# A nanobody against the protein Q9LMT1

The surface that this nanobody covers on its target, the protein with UniProt accession Q9LMT1, comprises a strand and a neighboring patch of short helices and loops. It presents backbone groups and nonpolar side chains among charges of both signs.

Target sequence: MLEKESDLTAMEKPNNKHAADSFSSEDLVSPVKKAKKSEEVSGGGEAVAAVGNREAEEDKPSFVSEEKKEFLVEADVAEDKGARHTMEDVWVVLPDASLDFPGTLRCAHFAIYDGHGGRLAAEFAKKHLHLNVLSAGLPRELLDVKVAKKAILEGFRKTDELLLQKSVSGGWQDGATAVCVWILDQKVFVANIGDAKAVLARSSTTNELGNHTEAGNPLKAIVLTREHKAIYPQERSRIQKSGGVISSNGRLQGRLEVSRAFGDRHFKKFGVSATPDIHAFELTERENFMILGCDGLWEVFGPSDAVGFVQKLLKEGLHVSTVSRRLVKEAVKERRCKDNCTAIVIVFKRV

Starting nanobody: QVQLVESGGGLVQAGGSLRLSCAASGMIESSYAMGWYRQAPGKQRELVAAIMSKGSTRYADSVKGRFTISRGNAKNTVYLQMNSLSVEDTAVYYCAAEVETIDEEHGFWYTERYWGQGTQVTVSS

The predicted pose of the binder on its target:
């Protein structure tokens, strides 16, 4: 019964600001493919972006002179339980996420699942979501944004369906929020349920620097996700139509703050949904890095602040593993984050 | 359009106190953070104190225990209570807010930091 209204409030709900959805209209697609060679991050190495190719150069028509350089994705994670006694955050870092679904498109996957009521739902999502997305037809040969979004939607639906079945048989009360990234070739897809956040660091147009501002060229922090909390108008409407009560502390039935999550079996009948928001954008030379974080990180860092912190460390030449550790250390040690804190930093380097 | 208006600066003797206030206008619904920065002559602008939307606070080491940032009852108003002032606190103090903004050309959201005009604080010996 409660399942019926998910259609009504799901993806066509116009209450969204559409700002993220219009990413697709400005994708600025310079379609590119890439033949990649096993790259060696050992510096000096020429970008192996296959200009042309081994043999075919002699046959090339003179009008084709395209030079598309691949980019390298370097990512790492850091986590800390903060002031909590347990760690319920779970993460995925897969720079090559093809698994048993080979194809010519690069496939990378990154995710943070912030568990609540235990880590069983988060661990289930870690184990099953990406595989379910692949099985639902995530493109592996020819990129099609609509097909990719549909596969991601179905992957979330299937993962929650299976988790709820397991929760009934196993007596699980757990839930988990998610912030997920898929990179297919040069297109990035970001999907979220709950209050974890993805932020993109993007340079300005490379025209005029305005030397009078010194400090160099700061990156803009683009927030790619919208939080799903029970008190927000669209989410509140769905919950109340399902008979849920949002108490004065902003929690559904006095207990659940988020309005979308995997699991939370007893709250699904009150309009808690696992339907994600999904946004996509094309990688160009302007996209420098992304930061994925659970809500613990963002309680003590504003998006611009986090981008500036990460940018400074990357300019000092630090490897992404050190950058992610220092970001979480700053959040927990200096800024006294009280919740579990997990961050993934994803760096895009042109080779 | 977001505007930040500071008040409360002035001249004070060492050991004294001042309270700065900053009112944000322009229908800010989703500020991630508000805070105070300062810039002394010949120096770079530095963070003094910040308060996040959920209430966590952060302070520069040089002001811990002496300065307190708080939110007011009015929407998007912050205060900086400055106690035990010394000559080294002399600077122009700027209010800052990190606010969500839509890029209408590309249809995505980004954050942007807005600055006030600054208010002078001068601590005399």
């Amino acid at each position: 019964m409660l399942e019926k209204e998910s259609d009504l409030t799901a993806m066509e709900k116009p209450n969204n600001k559409h700002a993220a959805d219009s990413f697709s209209s400005e994708d600025l697609v310079s379609p590119v493919k890439k033949a990649k060679k096993s790259e060696e991050v050992s510096g000096g190495g020429e970008a192996v972006a296959a200009v042309g190719n081994r043999e075919a150069e002699e046959d090339k028509p003179s009008f084709v002179s395209e030079e598309k350089k691949e980019f390298l994705v370097e990512a790492d994670v850091a986590e800390d339980k903060g002031a909590r006694h347990t760690m319920e955050d779970v993460w995925v870092v897969l720079p090559d996420a093809s698994l048993d679904f080979p194809g010519t498109l690069r496939c990378a996957h990154f995710a943070i699942y912030d568990g609540h009521g235990g880590r069983l739902a988060a661990e289930f999502a870690k184990k099953h979501l990406h595989l379910n997305v692949l099985s639902a037809g995530l493109p592996r040969e020819l990129l099609d944004v609509k097909v990719a979004k549909k596969a991601i939607l179905e992957g979330f639906r299937k993962t929650d369906e299976l988790l709820l079945q397991k929760s009934v048989s196993g007596g699980w009360q757990d839930g988990a929020t998610a912030v997920c990234v898929w990179i297919l070739d040069q297109k990035v897809f970001v999907a979220n349920i709950g209050d974890a956040k993805a932020v993109l660091a993007r340079s300005s147009t490379t025209n005029e620097l305005g030397n009078h501002t010194e400090a160099g060229n700061p990156l803009k922090a683009i927030v790619l996700t919208r939080e799903h909390k029970a008190i927000y108008p669209q989410e509140r409407s769905r919950i109340q139509k399902s008979g849920g009560v949002i108490s004065s502390n902003g929690r559904l039935q006095g207990r659940l703050e988020v309005s979308r999550a995997f699991g939370d079996r007893h709250f699904k009948k009150f309009g808690v949904s696992a339907t994600p928001d999904i946004h996509a954008f094309e990688l160009t030379e302007r996209e420098n890095f992304m930061i994925l974080g659970c809500d613990g990180l963002w309680e003590v860092f504003g998006p611009s602040d986090a981008v500036g912190f990460v940018q400074k460390l990357l300019k000092e030449g630090l490897h992404v593993s050190t950058v992610s550790r220092r970001l979480v250390k700053e959040a927990v040690k200096e800024r006294r984050c009280k919740d579990n804190c997990t961050a993934i930093v994803i760096v895009f380097k042109r080779v | 359009q977001v505007q930040l208006v500071e008040s409360g600066g002035g001249l004070v003797q060492a050991g004294g106190s001042l309270r700065l206030s900053c009112a944000a206008s322009g229908m800010i619904e989703s500020s991630y953070a508000m805070g105070w920065y300062r810039q002394a002559p010949g120096k770079q602008r530095e963070l003094v104190a910040a308060i996040m939307s959920k209430g966590s606070t952060r302070y520069a080491d040089s002001v811990k225990g002496r300065f307190t940032i708080s939110r007011g009852n009015a929407k998007n108003t912050v205060y900086l209570q400055m106690n035990s002032l010394s000559v080294e606190d002399t600077a122009v103090y700027y209010c800052a807010a990190e606010v969500e903004t839509i890029d209408e050309e590309h249809g995505f959201w980004y954050t942007e930091r807005y600055w006030g005009q600054g208010t002078q604080v001068t601590v005399s010996s």

All structures and binding outcomes here are computed predictions, not experimental observations. Residues are numbered sequentially along each chain, not by an antibody scheme.

At the start, the binder's CDR2 loop lies against target residues Glu299, Val300 and Phe301, while CDR3 runs alongside the target strand from Ala221 to Val223. Each round alters the best design so far, called the parent, and is compared with it.

Round 1. Arg58Asp, in CDR2, is predicted to weaken binding. The arginine forms a salt bridge with target Asp305 and rests against target Arg335 despite their like charges. With aspartate, the binder cannot be placed reliably. Replacing an ion pair with two facing acids is the likely cost, and Arg58 stays.

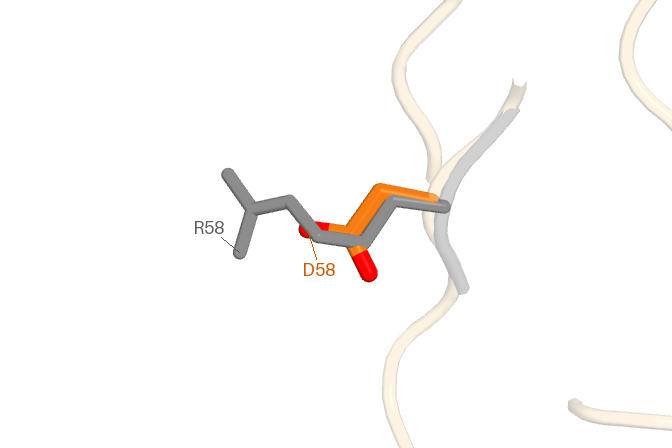
Arg58Asp, with the old binder laid onto the new pose, the old side chain gray and the new one orange; target residues, blue in other close-ups, are too distant to be drawn. These views use one predicted model apiece and draw its polar contacts as dashes; some don't hold up in repeat predictions, and the text doesn't count them.

Round 2. Met52Asn in CDR2 and Ile102Gln in CDR3 are together disfavored by the calculation. Met52 lies against target Val300 and Phe301, whereas Ile102 has no steady partner. The variant's pose is uncertain. A shorter, polar amide probably suits that nonpolar patch poorly, but the two changes cannot be judged separately. Neither is kept.

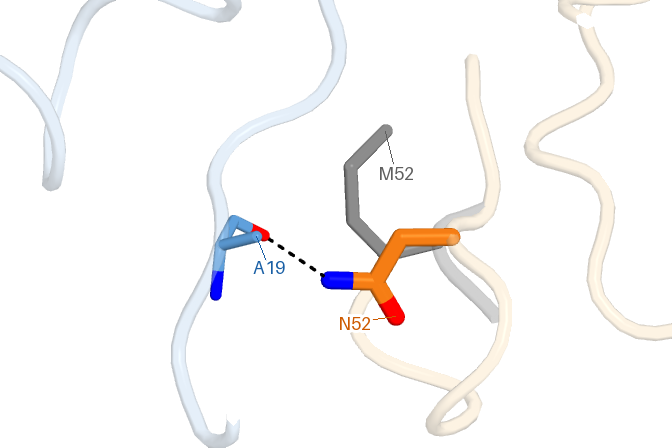
Met52Asn and target Ala19, with the old binder laid onto the new pose.

Round 3. Glu100Met with Gly107Leu, both in CDR3, is inferior by the score. In the parent, Glu100 only grazes target Val223, and Gly107 brushes target Ser22 and Phe23. These faint contacts do not explain the loss, and the variant has no dependable pose. The acid's charge or the glycine's flexibility may matter, and both residues remain.

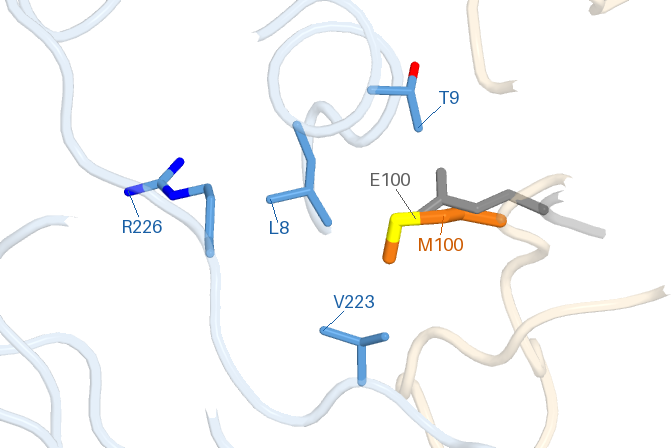
Glu100Met with target Leu8, Thr9, Val223 and Arg226.

Round 4. Met27Ser in CDR1 and Ile102Glu in CDR3 are together predicted to strengthen binding slightly. The pose shifts, but neither position holds a steady target contact before or after. Polar side chains generally suit solvent-facing sites, although the contacts offer no explanation and neither change can be credited alone. This variant becomes the parent.

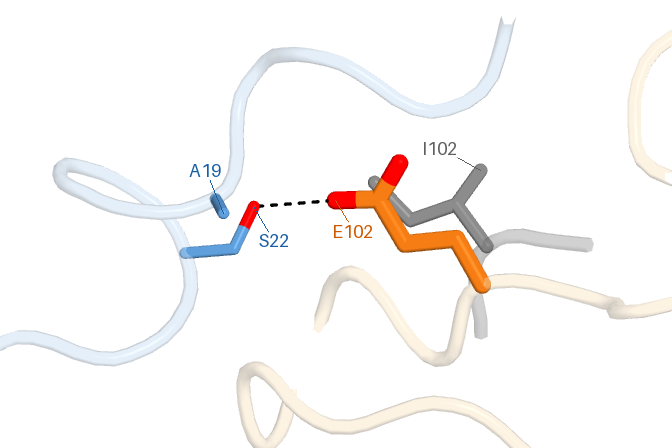
Ile102Glu with target Ala19 and Ser22.

Round 5. With Glu98His in CDR3, the nanobody is expected to be a far weaker binder. The glutamate sits against target Gly302 and Ser304, hydrogen bonding to both the backbone and the side chain of that serine. Histidine leaves the pose unresolved, presumably because its ring cannot reproduce the reach and accepting geometry of a carboxylate. Glu98 is retained.

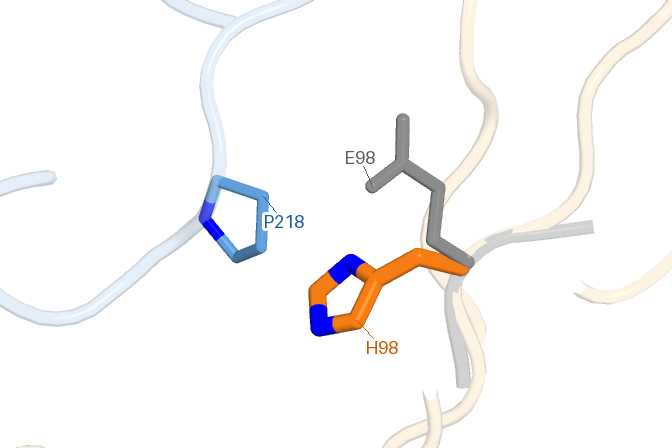
Glu98His and target Pro218, with the old binder laid onto the new pose.

Round 6. The calculation strongly disfavors Thr111Asn in CDR3. The threonine pairs backbone to backbone with target Ala221, contacts target Pro303 and hydrogen bonds to target Ser304, linking the strand to the helical patch. No trustworthy pose emerges with asparagine. Although it is also polar, it lacks the branched shape and hydroxyl that seem to fit this junction. The parent stands.

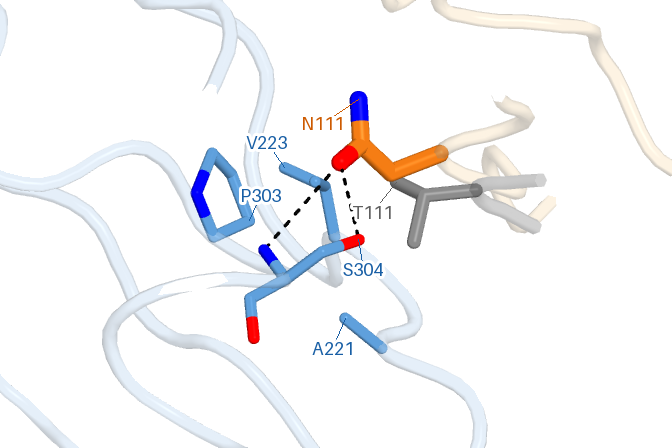
Thr111Asn with target Ala221, Val223, Pro303 and Ser304.

Round 7. Tyr110Phe, in CDR3, is predicted to weaken binding. The tyrosine lies across target Lys220 and Ile222. Phenylalanine keeps the ring, yet the binder's placement becomes doubtful. This suggests a role for the hydroxyl, though no hydrogen bond is seen that would account for it. Tyrosine is kept.

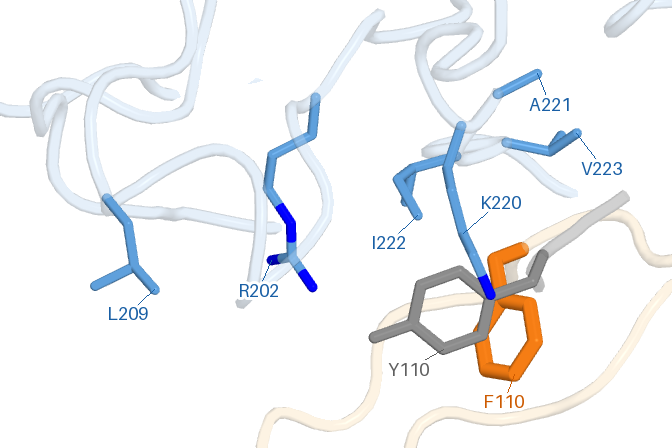
Tyr110Phe with target Arg202, Leu209 and Lys220 through Val223.

Round 8. Arg113Gly, near the end of CDR3, is inferior by the score. The arginine has no lasting target contact and the variant has no reliable pose, so the contacts leave the result unexplained. Glycine may loosen the base of the loop. The change is dropped.

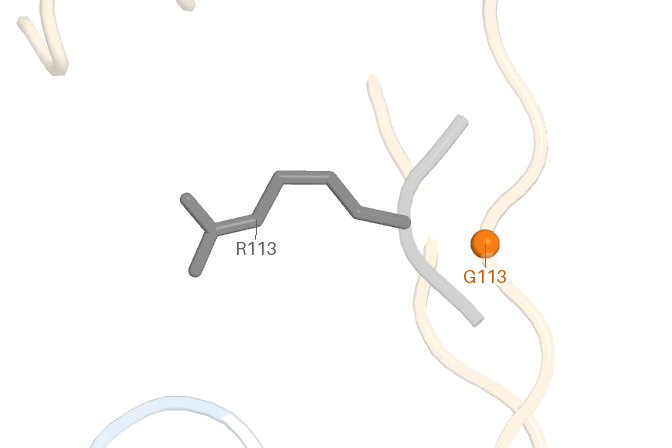
Arg113Gly, with no target residue near enough to be drawn.

Round 9. Glu105Asn in CDR3 is expected to give a weaker binder. The glutamate makes only glancing contact with target Glu26, and the variant's position on the target is unclear. Losing a negative charge may be responsible, but that contact does not show why. Glu105 stays.

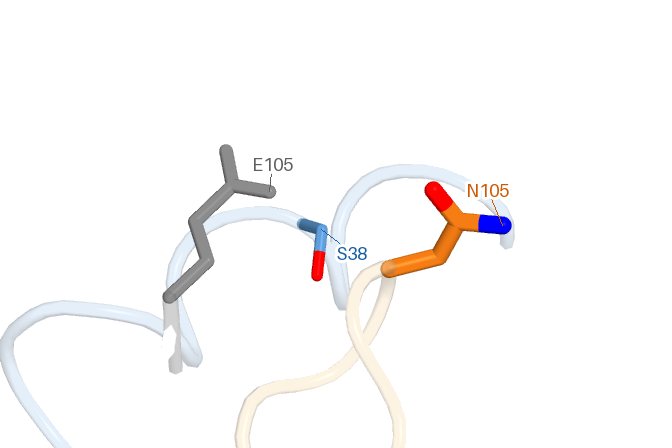
Glu105Asn and target Ser38, with the old binder laid onto the new pose.

Round 10. Arg113Tyr is predicted to strengthen binding greatly. Where arginine had no steady partner, tyrosine rests on target Ser304. The pose shifts, and binder Thr111 gains a hydrogen bond to that serine's backbone while losing one to the backbone of target Ala221. Binder Ser56 loses its hydrogen bond to target Glu299, and binder Tyr110 its contact with target Ile222. Since glycine fared poorly here, the benefit probably comes from adding the ring, not merely from removing the charge. This design is the new parent.

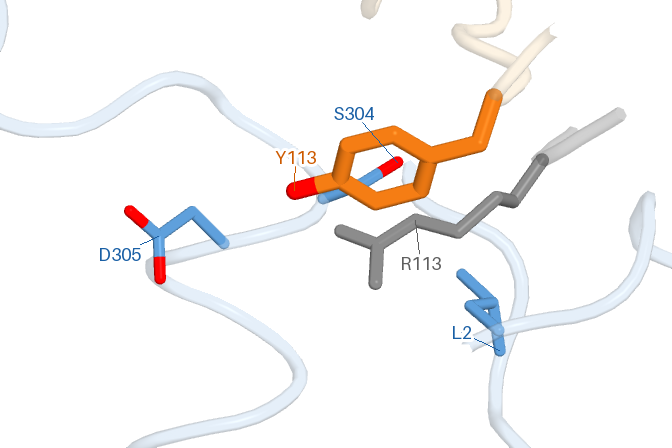
Arg113Tyr with target Leu2, Ser304 and Asp305.

Round 11. Glu112Gln, in CDR3, leaves predicted binding about the same. The glutamate has no steady contact, and glutamine just reaches target Ser304. In the shifted pose, binder Glu29 meets target Ala10 and binder Glu102 hydrogen bonds to target Asn15. However, binder Arg58 loses its salt bridge to target Asp305, and binder Phe108 leaves target Leu224. Gains and losses may cancel, and the parent is unchanged.

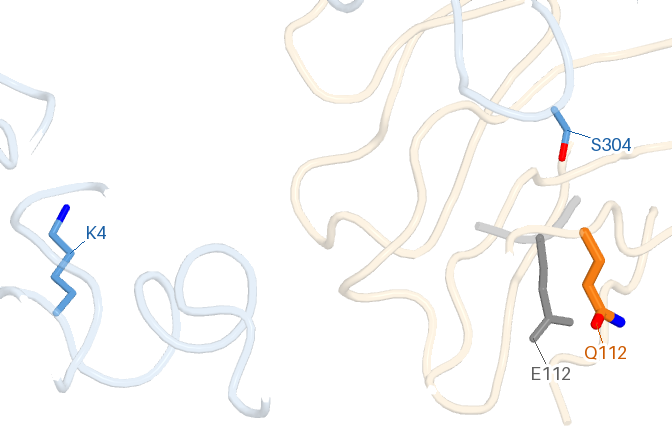
Glu112Gln with target Lys4 and Ser304.

Round 12. His106Asn, in CDR3, is about level with the parent by the score. Histidine skims target Lys13, while asparagine makes a backbone-to-backbone hydrogen bond with target Glu5. As the pose moves, binder Asp103 pairs with target Arg202 and binder Glu104 engages target Met1 and Leu2, but the salt bridge from binder Glu100 to target Arg226 is lost. The exchange appears neutral and is not carried forward.

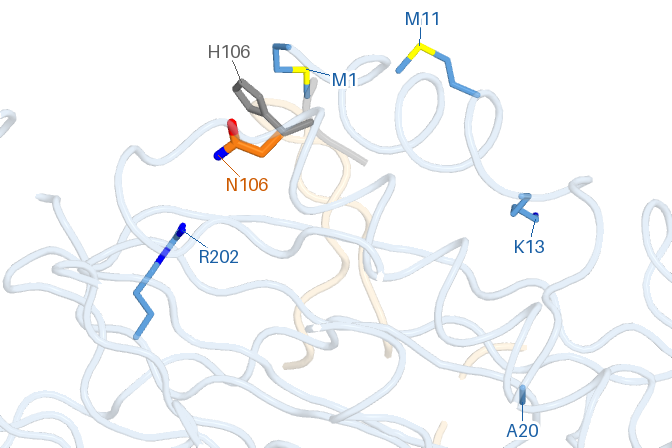
His106Asn with target Met1, Met11, Lys13, Ala20 and Arg202.

Round 13. The calculation strongly favors His106Thr. In place of histidine's faint contact with target Lys13, threonine lightly touches target Arg202 and Ile222. The larger differences in the new pose lie nearby: binder Asp103 forms a salt bridge with target Lys220, and binder Glu105 pairs with target Arg202 and Arg286. Since asparagine brought no gain, threonine's branched shape may be what sets the loop so that these acids meet their partners. The variant becomes the parent.

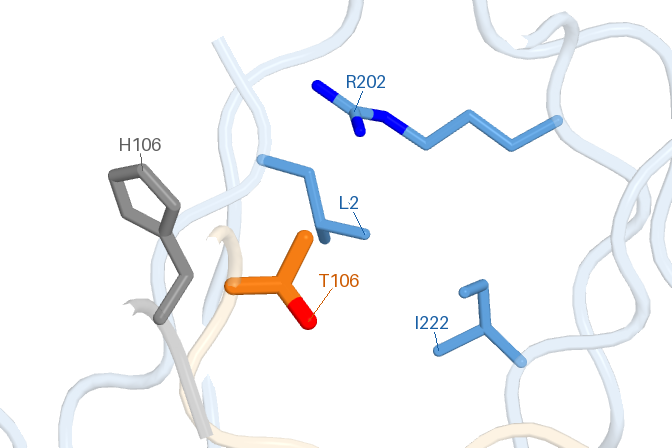
His106Thr with target Leu2, Arg202 and Ile222, the old binder laid onto the new pose.

Round 14. Tyr110Met is slightly inferior by the score. In this parent, tyrosine covers both target Lys220 and Ile222, whereas methionine holds only the lysine. The pose shifts, bringing binder Glu29 and Ser30 against target Glu12, and binder Gln44 against target Glu214. These additions apparently fall short of replacing the broad ring, and Tyr110 remains.

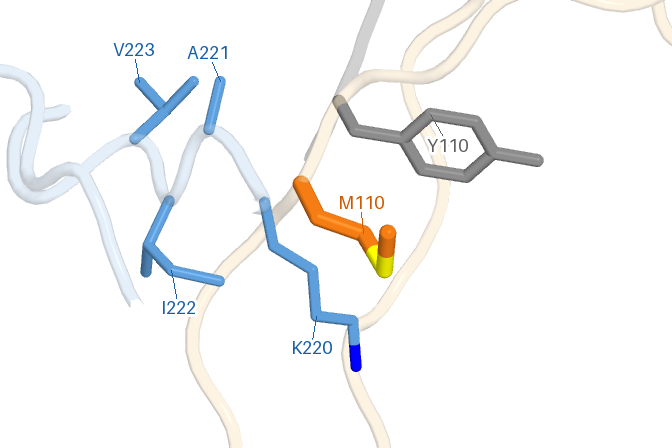
Tyr110Met with target Lys220, Ala221, Ile222 and Val223.

The best design overall is that of round 13, carrying Met27Ser, Ile102Glu, His106Thr and Arg113Tyr. It is expected to be a far stronger binder than the start, and its interface is modelled with confidence.

Final nanobody: QVQLVESGGGLVQAGGSLRLSCAASGSIESSYAMGWYRQAPGKQRELVAAIMSKGSTRYADSVKGRFTISRGNAKNTVYLQMNSLSVEDTAVYYCAAEVETEDEETGFWYTEYYWGQGTQVTVSS

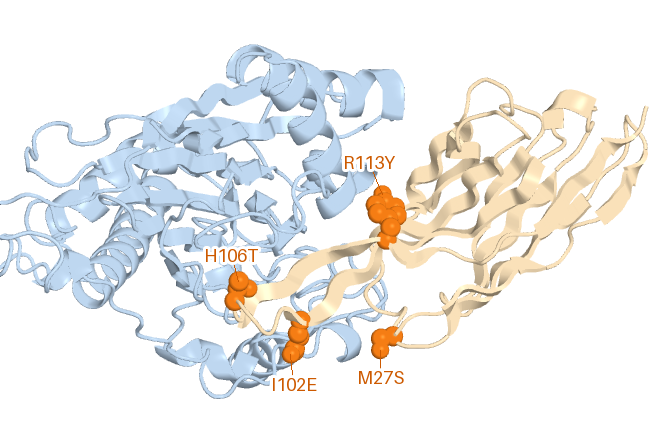
The whole final complex, with the target pale blue, the binder pale orange and the side chains that differ from the start as orange spheres.

Against this target, the predictions favor a CDR3 that joins the strand to the helical patch. Binder Trp109 and Thr111 pair with the backbone of target Val223 and Ala221, while binder Phe108 and Tyr110 cover target Ile222. Around target Ser304, the preferred binder residues are glutamate at 98, threonine at 111 and tyrosine at 113. Threonine is favored at binder position 106, apparently helping Asp103 and Glu105 reach the target's basic residues, and binder Glu100 adds a salt bridge to target Arg226. In CDR2, the calculation favors arginine at 58 opposite target Asp305 and, less certainly, a nonpolar side chain at 52.

The binder changes most clearly disfavored are histidine at 98 and asparagine at 111. The predictions also argue against aspartate at 58, asparagine at 105, glycine at 113, and phenylalanine or, more mildly, methionine at 110.